The target was a TNT domain-containing protein.

Target sequence: MRIRSLLTAAALAVFGLSLPAGPARAECRDVDVRPDISSRWKDGQGNLRWPTHEWSTEITVTVILTPGMVIDRFGCDKGKQFNPQGTAYASRALPYVCSAAPYSSYRVVKPLVAWSGRAAPWFDQKGGAPQFRTSVTAAELVADGTLERVEAGRPSCG

Starting minibinder sequence: QIKQYIIYPPPEEEDMEYLAEHNKNFRKNPPKQEKQIKEILKILKEAGSNKKSIEELERHLRALQRVIRKLKRRRR

In silico complex, binder last:
């Protein structure tokens, strides 16, 4: 039987090959979202509506982050957004429960190009943080030696 | 030491063409933006920075150059 039978077999093989048991640890699988986020930030299925334009209305520019800079990120390492280390949590406009969210700091080792601007208000948060967005994920930047994970002070949750 | 360079780029490749047609600040300095992107590429390549980031910026440069040619033709 035609395409549907082949798709079923291929789907099973793909699921078996794509199981995240090894590379995606539990801490990167589920990041707790605040339960009181307004319904305006959710779709009809309850999934978060992330901004299509993540910046405030102000101009964004390209920067080179230079070796020695320290930047950070809340969430798992599959994202491309960073802030200057220690940026106040609420100004990041993130949906997570701050105290439960994974937090990582990184030192820039090689020059890193990024878009730079301020975080748009979103998820019932004011935003306004300086924000960098990279072309590839935090995980990729660590793997290729552009970023090095470092220990730096986790911002207060307020 | 920490150095930052600031240029005016599109956020994404498709957005760059939109911005070039609809964003007054993006259009004000096309030769300056092209020069700055080339300088950034030189810095990144000499330092052996992330290859995918370099390739993305190279595509960005080519798209910017196409937009610049379009803008020059419209002013004729």

All structures and outcomes here were computed, so each verdict came from a prediction rather than an experiment.

## Round 1: I40L, L44D

With I40L and L44D, the variant was expected to be a much weaker binder than the starting design. In the binder's second helix, Ile40 had rested against the target's Ile64, and Leu44 against its Pro111 and Val113. The variant could not be placed reliably. Burying a charged aspartate on this nonpolar patch was a plausible cause, although the two mutations were not separated.

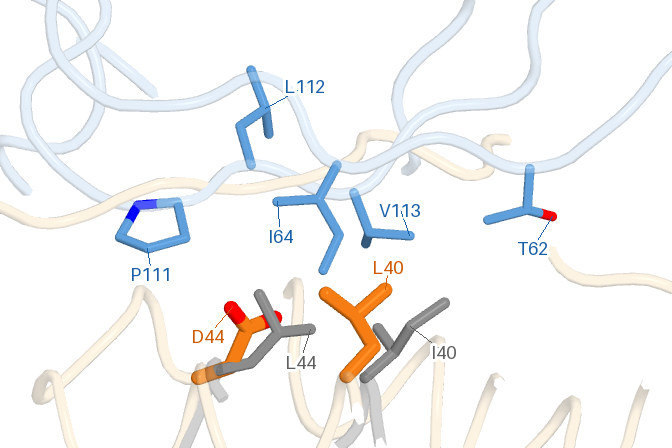
I40L and L44D on the earlier pose near the target's Ile64, Pro111 and Val113, with old side chains gray, new ones orange and target residues blue. Here and below, any dashes link polar atoms that lie close in one sampled model; the text follows the consensus of the predictions, so the two can differ.

## Round 2: Y5L, E12R, K52I

Y5L, E12R and K52I together were also expected to give a much weaker binder. Tyr5, on the binder's strand, had lain against the target's Ile64. Lys52, in the third helix, had met the target's Val136 and formed a salt bridge with its Glu140, which isoleucine cannot do. The binder's loop residue Glu12 had no lasting partner. No dependable pose emerged to show which change mattered.

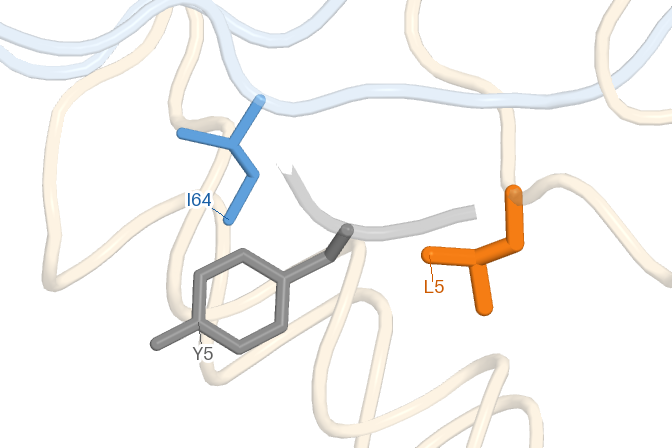
Y5L on the earlier pose, beside the target's Ile64.

## Round 3: I6M, L44A

A much weaker binder was again expected from I6M and L44A, and its position was uncertain. The binder's loop residue Ile6 had only grazed the target's Val61 and Thr62, whereas Leu44 had covered the target's Pro111 and Val113. Alanine is uncharged but short, so rounds 1 and 3 together suggested a need for nonpolar bulk at position 44.

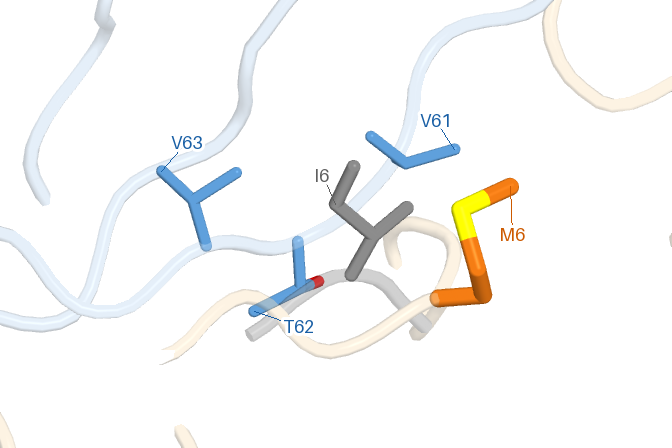
I6M on the earlier pose, near the target's Val61, Thr62 and Val63.

## Round 4: E12S, N25E

The variant carrying E12S and N25E was expected to be a far weaker binder. The binder's Glu12 had made no consistent contact, and Asn25, in its first helix, had merely brushed the target's Ile59. These contacts did not explain so large a setback, or the loss of a reliable pose.

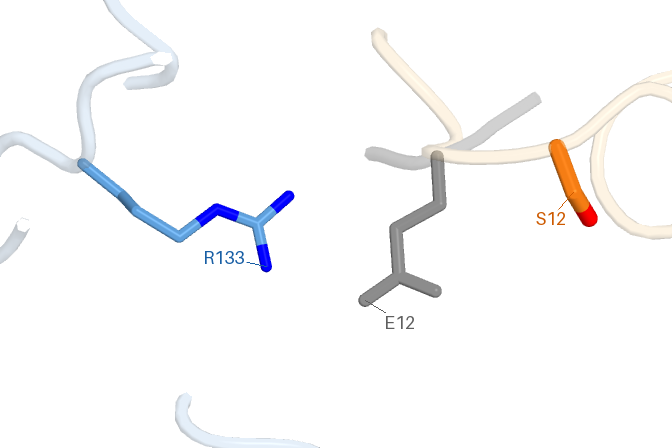
E12S on the earlier pose, with the target's Arg133.

## Round 5: P11M, S49A

P11M and S49A, both in loops, were expected to make a weaker binder. The binder's Ser49 had hydrogen-bonded to the backbone of the target's Pro111, which Ala49, lacking a hydroxyl, only skimmed. Position 11 had no regular partner before or after. The binder shifted, bringing its Pro10 against the target's Trp115, but the lost hydrogen bond may have outweighed that gain.

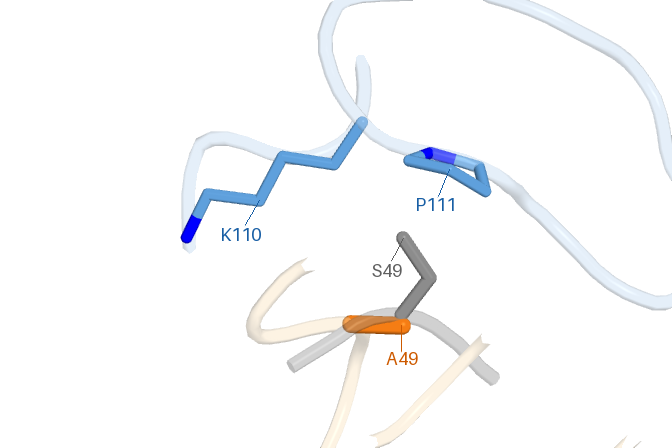
S49A beside the target's Lys110 and Pro111.

## Round 6: Q1G, A47G

With Q1G and A47G, the variant was expected to be a stronger binder, and it replaced the starting sequence as the best design so far. The binder's Gln1 had hardly reached the target's Thr66, whereas Gly1 hydrogen-bonded to it, including backbone to backbone. Glycine's flexibility may have let the chain end settle there. In the second helix, Ala47 had leaned on the target's Pro111, while Gly47 only brushed that residue and neighboring Lys110. The contacts pointed toward Gly1, but neither mutation was tested alone.

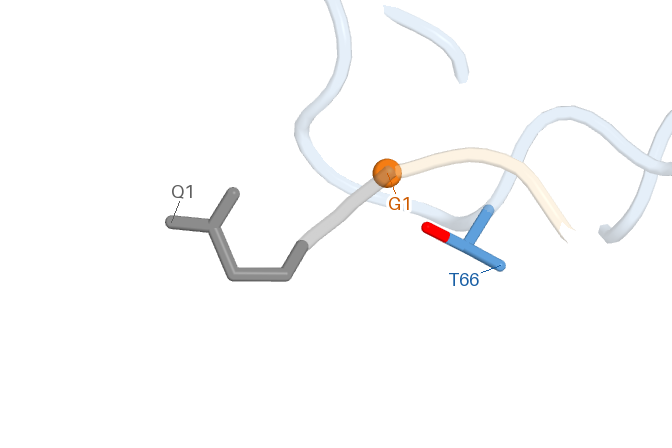
Q1G beside the target's Thr66, with the old binder laid onto the new pose.

## Round 7: Q4E, Y5F, I7V

Adding Q4E, Y5F and I7V was expected to yield a stronger binder, and all three were kept. On the binder's strand, Glu4 lay against the target's Val61 and Val63 as glutamine had. Phe5 retained both the contact with the target's Ile64 and a backbone hydrogen bond to its Thr62, so the tyrosine hydroxyl appeared dispensable. Just beyond the strand, Ile7 had only rested on Thr62 in the preceding design, while Val7 also made backbone hydrogen bonds to it. The smaller side chain may have let the chains pair more closely, though the credit could not be divided.

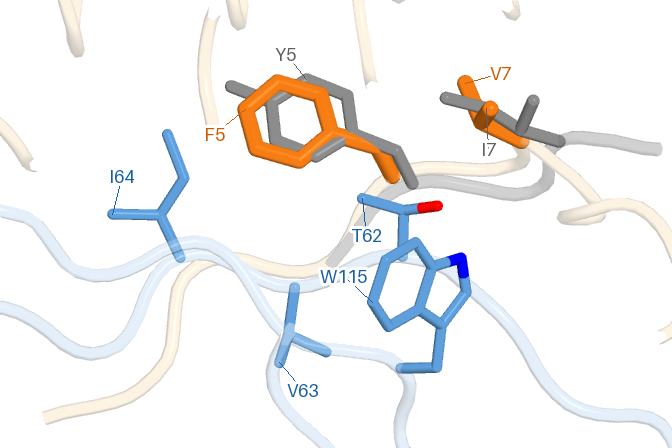
Y5F and I7V with the target's Thr62, Val63, Ile64 and Trp115.

## Round 8: P9N, E12D, N50T

The loop mutations P9N, E12D and N50T were expected to produce a much weaker binder than the best design so far. The binder's Pro9 had sat against the target's Trp115, a favorable pairing of rings. Asn50 had contacted the target's Leu141 and hydrogen-bonded to its Asp144, which the shorter threonine might not reach. No trustworthy pose was found. Every variant that changed the binder's Glu12 had now fared badly, although it lacked a steady partner and was never changed alone.

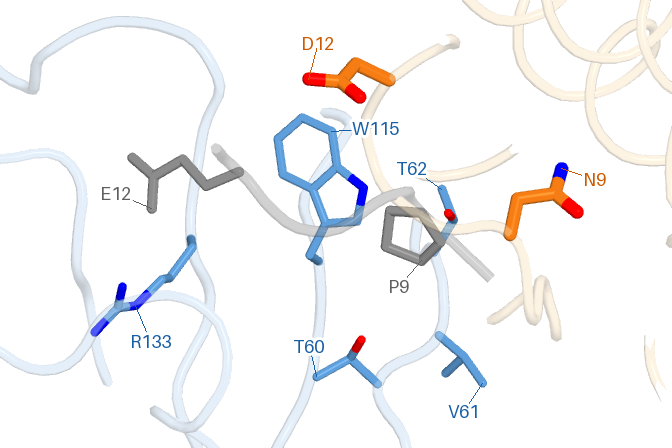
P9N and E12D on the earlier pose, with the target's Thr60, Thr62, Trp115 and Arg133.

## Round 9: I6N, R27A

I6N and R27A left predicted binding about the same and were not kept. Neither loop position 6 nor position 27 in the binder's first helix engaged the target consistently, before or after.

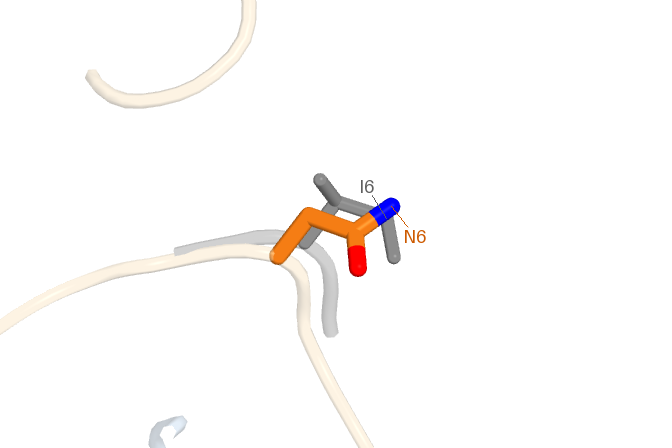
I6N, with the old binder laid onto the new pose and no target residue close enough to draw.

## Round 10: K3L, I6N

Pairing K3L with I6N was expected to give a stronger binder, which became the best design so far. On the binder's strand, Leu3 preserved the backbone hydrogen bond that Lys3 had made with the target's Ile64. It also settled against the target's Thr66, whose methyl group suits a nonpolar neighbor. The binder's Asn6 still had no partner and had brought no evident gain in round 9, making K3L the likelier cause.

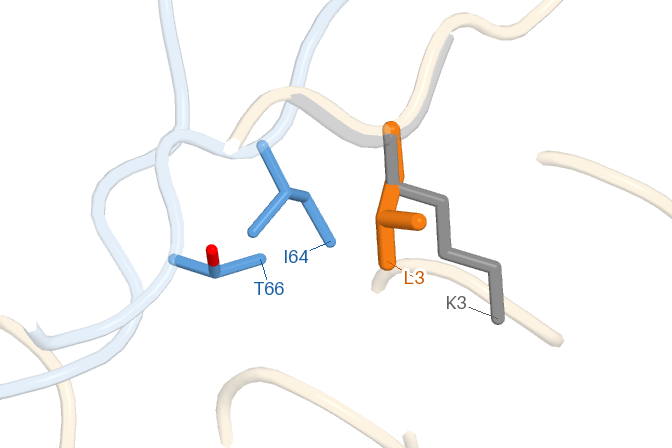
K3L beside the target's Ile64 and Thr66.

## Round 11: N25E, R75A, R76Q

A weaker binder was expected from N25E, R75A and R76Q. The binder's Glu25 grazed the target's Ile59 just as asparagine had, and its last two positions remained without stable contacts. The pose moved, but the local contacts offered no explanation. N25E had now appeared in two setbacks, always with other mutations.

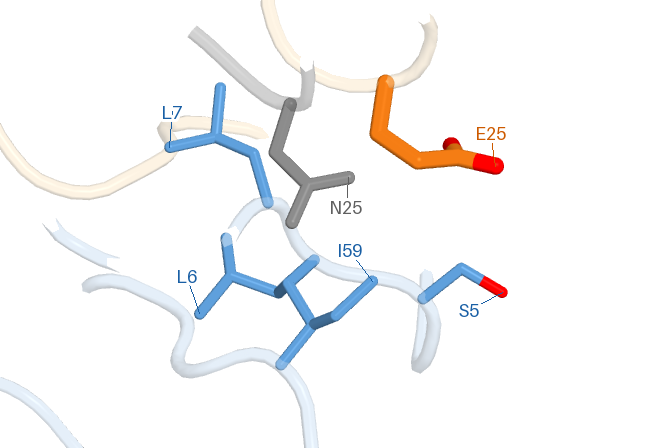
N25E near the target's Leu6 and Ile59, with the old binder laid onto the new pose.

## Round 12: K35R, E39M

With K35R and E39M, the variant was expected to be a comparable binder, and it was not adopted. Both positions lay in the binder's second helix, but neither the old nor the new side chains held on to the target.

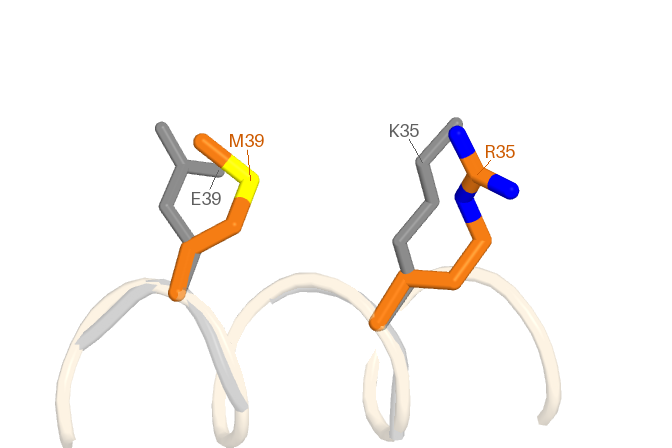
K35R and E39M, with no target residue close enough to draw.

## Round 13: Y18E, P30L

Y18E and P30L were expected to make a weaker binder. Position 18, in the binder's first helix, and position 30, in its second, had no persistent target contacts in either design, yet the pose changed. An effect on the binder's own fold was possible, but the contacts did not show one.

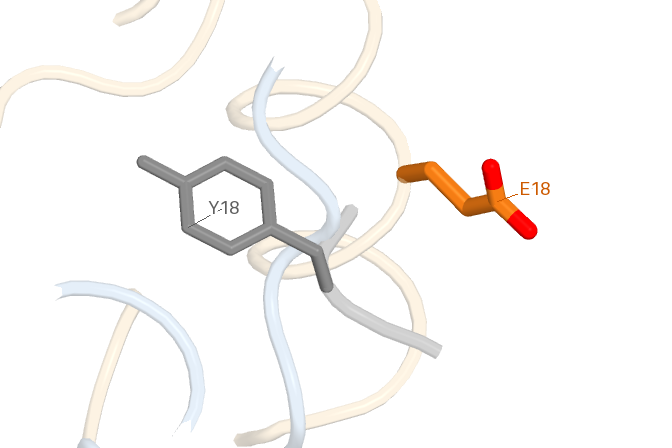
Y18E, with the old binder laid onto the new pose and no target residue near enough to show.

## Round 14: Y18E, K32E

When Y18E was combined with K32E, a much weaker binder was expected. The binder shifted, its Glu18 lightly met the target's Leu6, and its Tyr8 lost contact with the target's Val61. Position 32, in the second helix, stayed unengaged. Two setbacks sharing Y18E suggested that the aromatic ring supported the interface indirectly, perhaps through packing within the binder.

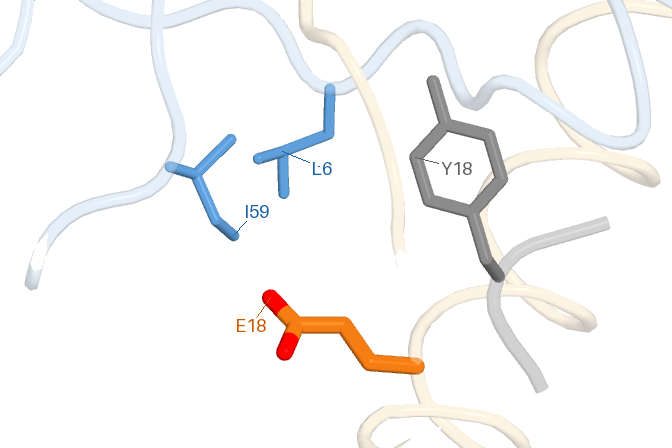
Y18E with the target's Leu6 and Ile59, the old binder laid onto the new pose.

## Round 15: F5I, V7L, G47R

The combination of F5I, V7L and G47R was expected to be a far weaker binder, and it had no well-defined pose. The binder's Phe5 and Val7 had both paired with the backbone of the target's Thr62, and Phe5 had also covered its Ile64. Removing the ring or enlarging position 7 may have disturbed that fit. Arginine at binder position 47 might also have crowded the target's Pro111 or repelled its Lys110, both lightly touched by glycine.

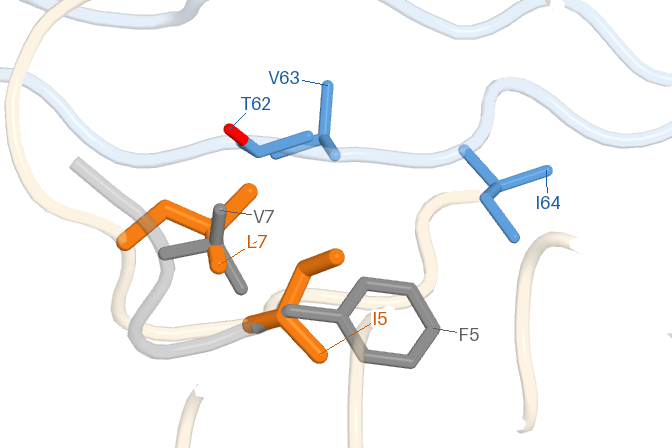
V7L and F5I with the target's Thr62, Val63 and Ile64.

## Round 16: Y8V, E39M

Y8V with E39M was expected to give a weaker binder. The binder's loop residue Tyr8 had spanned the target's Ile59 and Val61, whereas the shorter Val8 only skimmed its Thr60 and Thr62. The binder's Met39 made no lasting contact and had been tolerated in round 12, so the lost ring was the more probable cause.

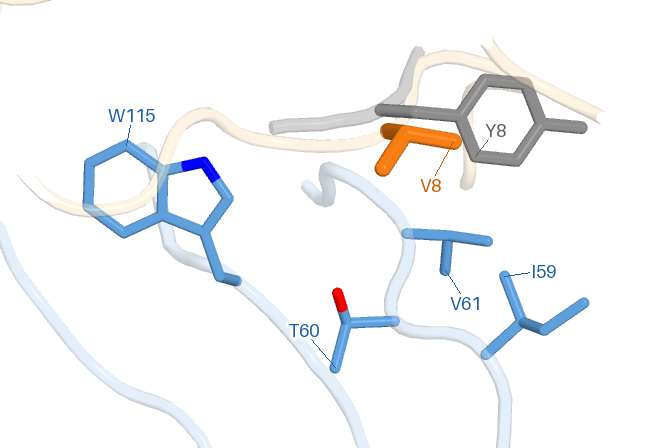
Y8V near the target's Ile59, Thr60, Val61 and Trp115.

## The final design

The best design overall came from round 10 and carried Q1G, K3L, Q4E, Y5F, I6N, I7V and A47G. It was expected to be a much stronger binder than the starting design, and its interface was predicted with confidence.

Final sequence: GILEFNVYPPPEEEDMEYLAEHNKNFRKNPPKQEKQIKEILKILKEGGSNKKSIEELERHLRALQRVIRKLKRRRR

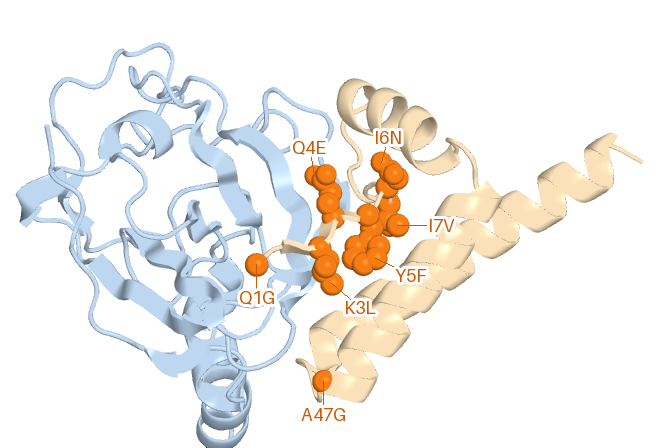
The whole final complex, with the target pale blue, the binder pale orange and side chains that differ from the start as orange spheres.

## What this target wants from a binder

The predictions favored a binder whose first residues ran alongside the target from Thr62 to Thr66, with backbone hydrogen bonds from Gly1, Leu3, Phe5 and Val7. The preferred pattern was glycine at binder position 1, nonpolar side chains at 2 and 3, aromatic rings at 5 and 8, a compact valine at 7, and proline at 9 against the target's Trp115.

In the binder's second helix, Ile40, Ile43 and Leu44 supplied nonpolar bulk over the target's Ile64, Pro111 and Val113, while position 47 stayed small. The binder's polar Ser49, Asn50, Lys52 and Glu56 completed the interface, bonding respectively to the target's Pro111 backbone, Asp144, Glu140 and Ser135.

The predictions disfavored variants that shrank or charged binder position 44, removed the rings at 5, 8 or 9, put arginine at 47, or replaced the polar residues at 49, 50 or 52. They also argued for leaving the binder's Glu12, Tyr18 and Asn25 alone, despite little direct contact. Because every round combined mutations, these preferences for single positions remained inferences.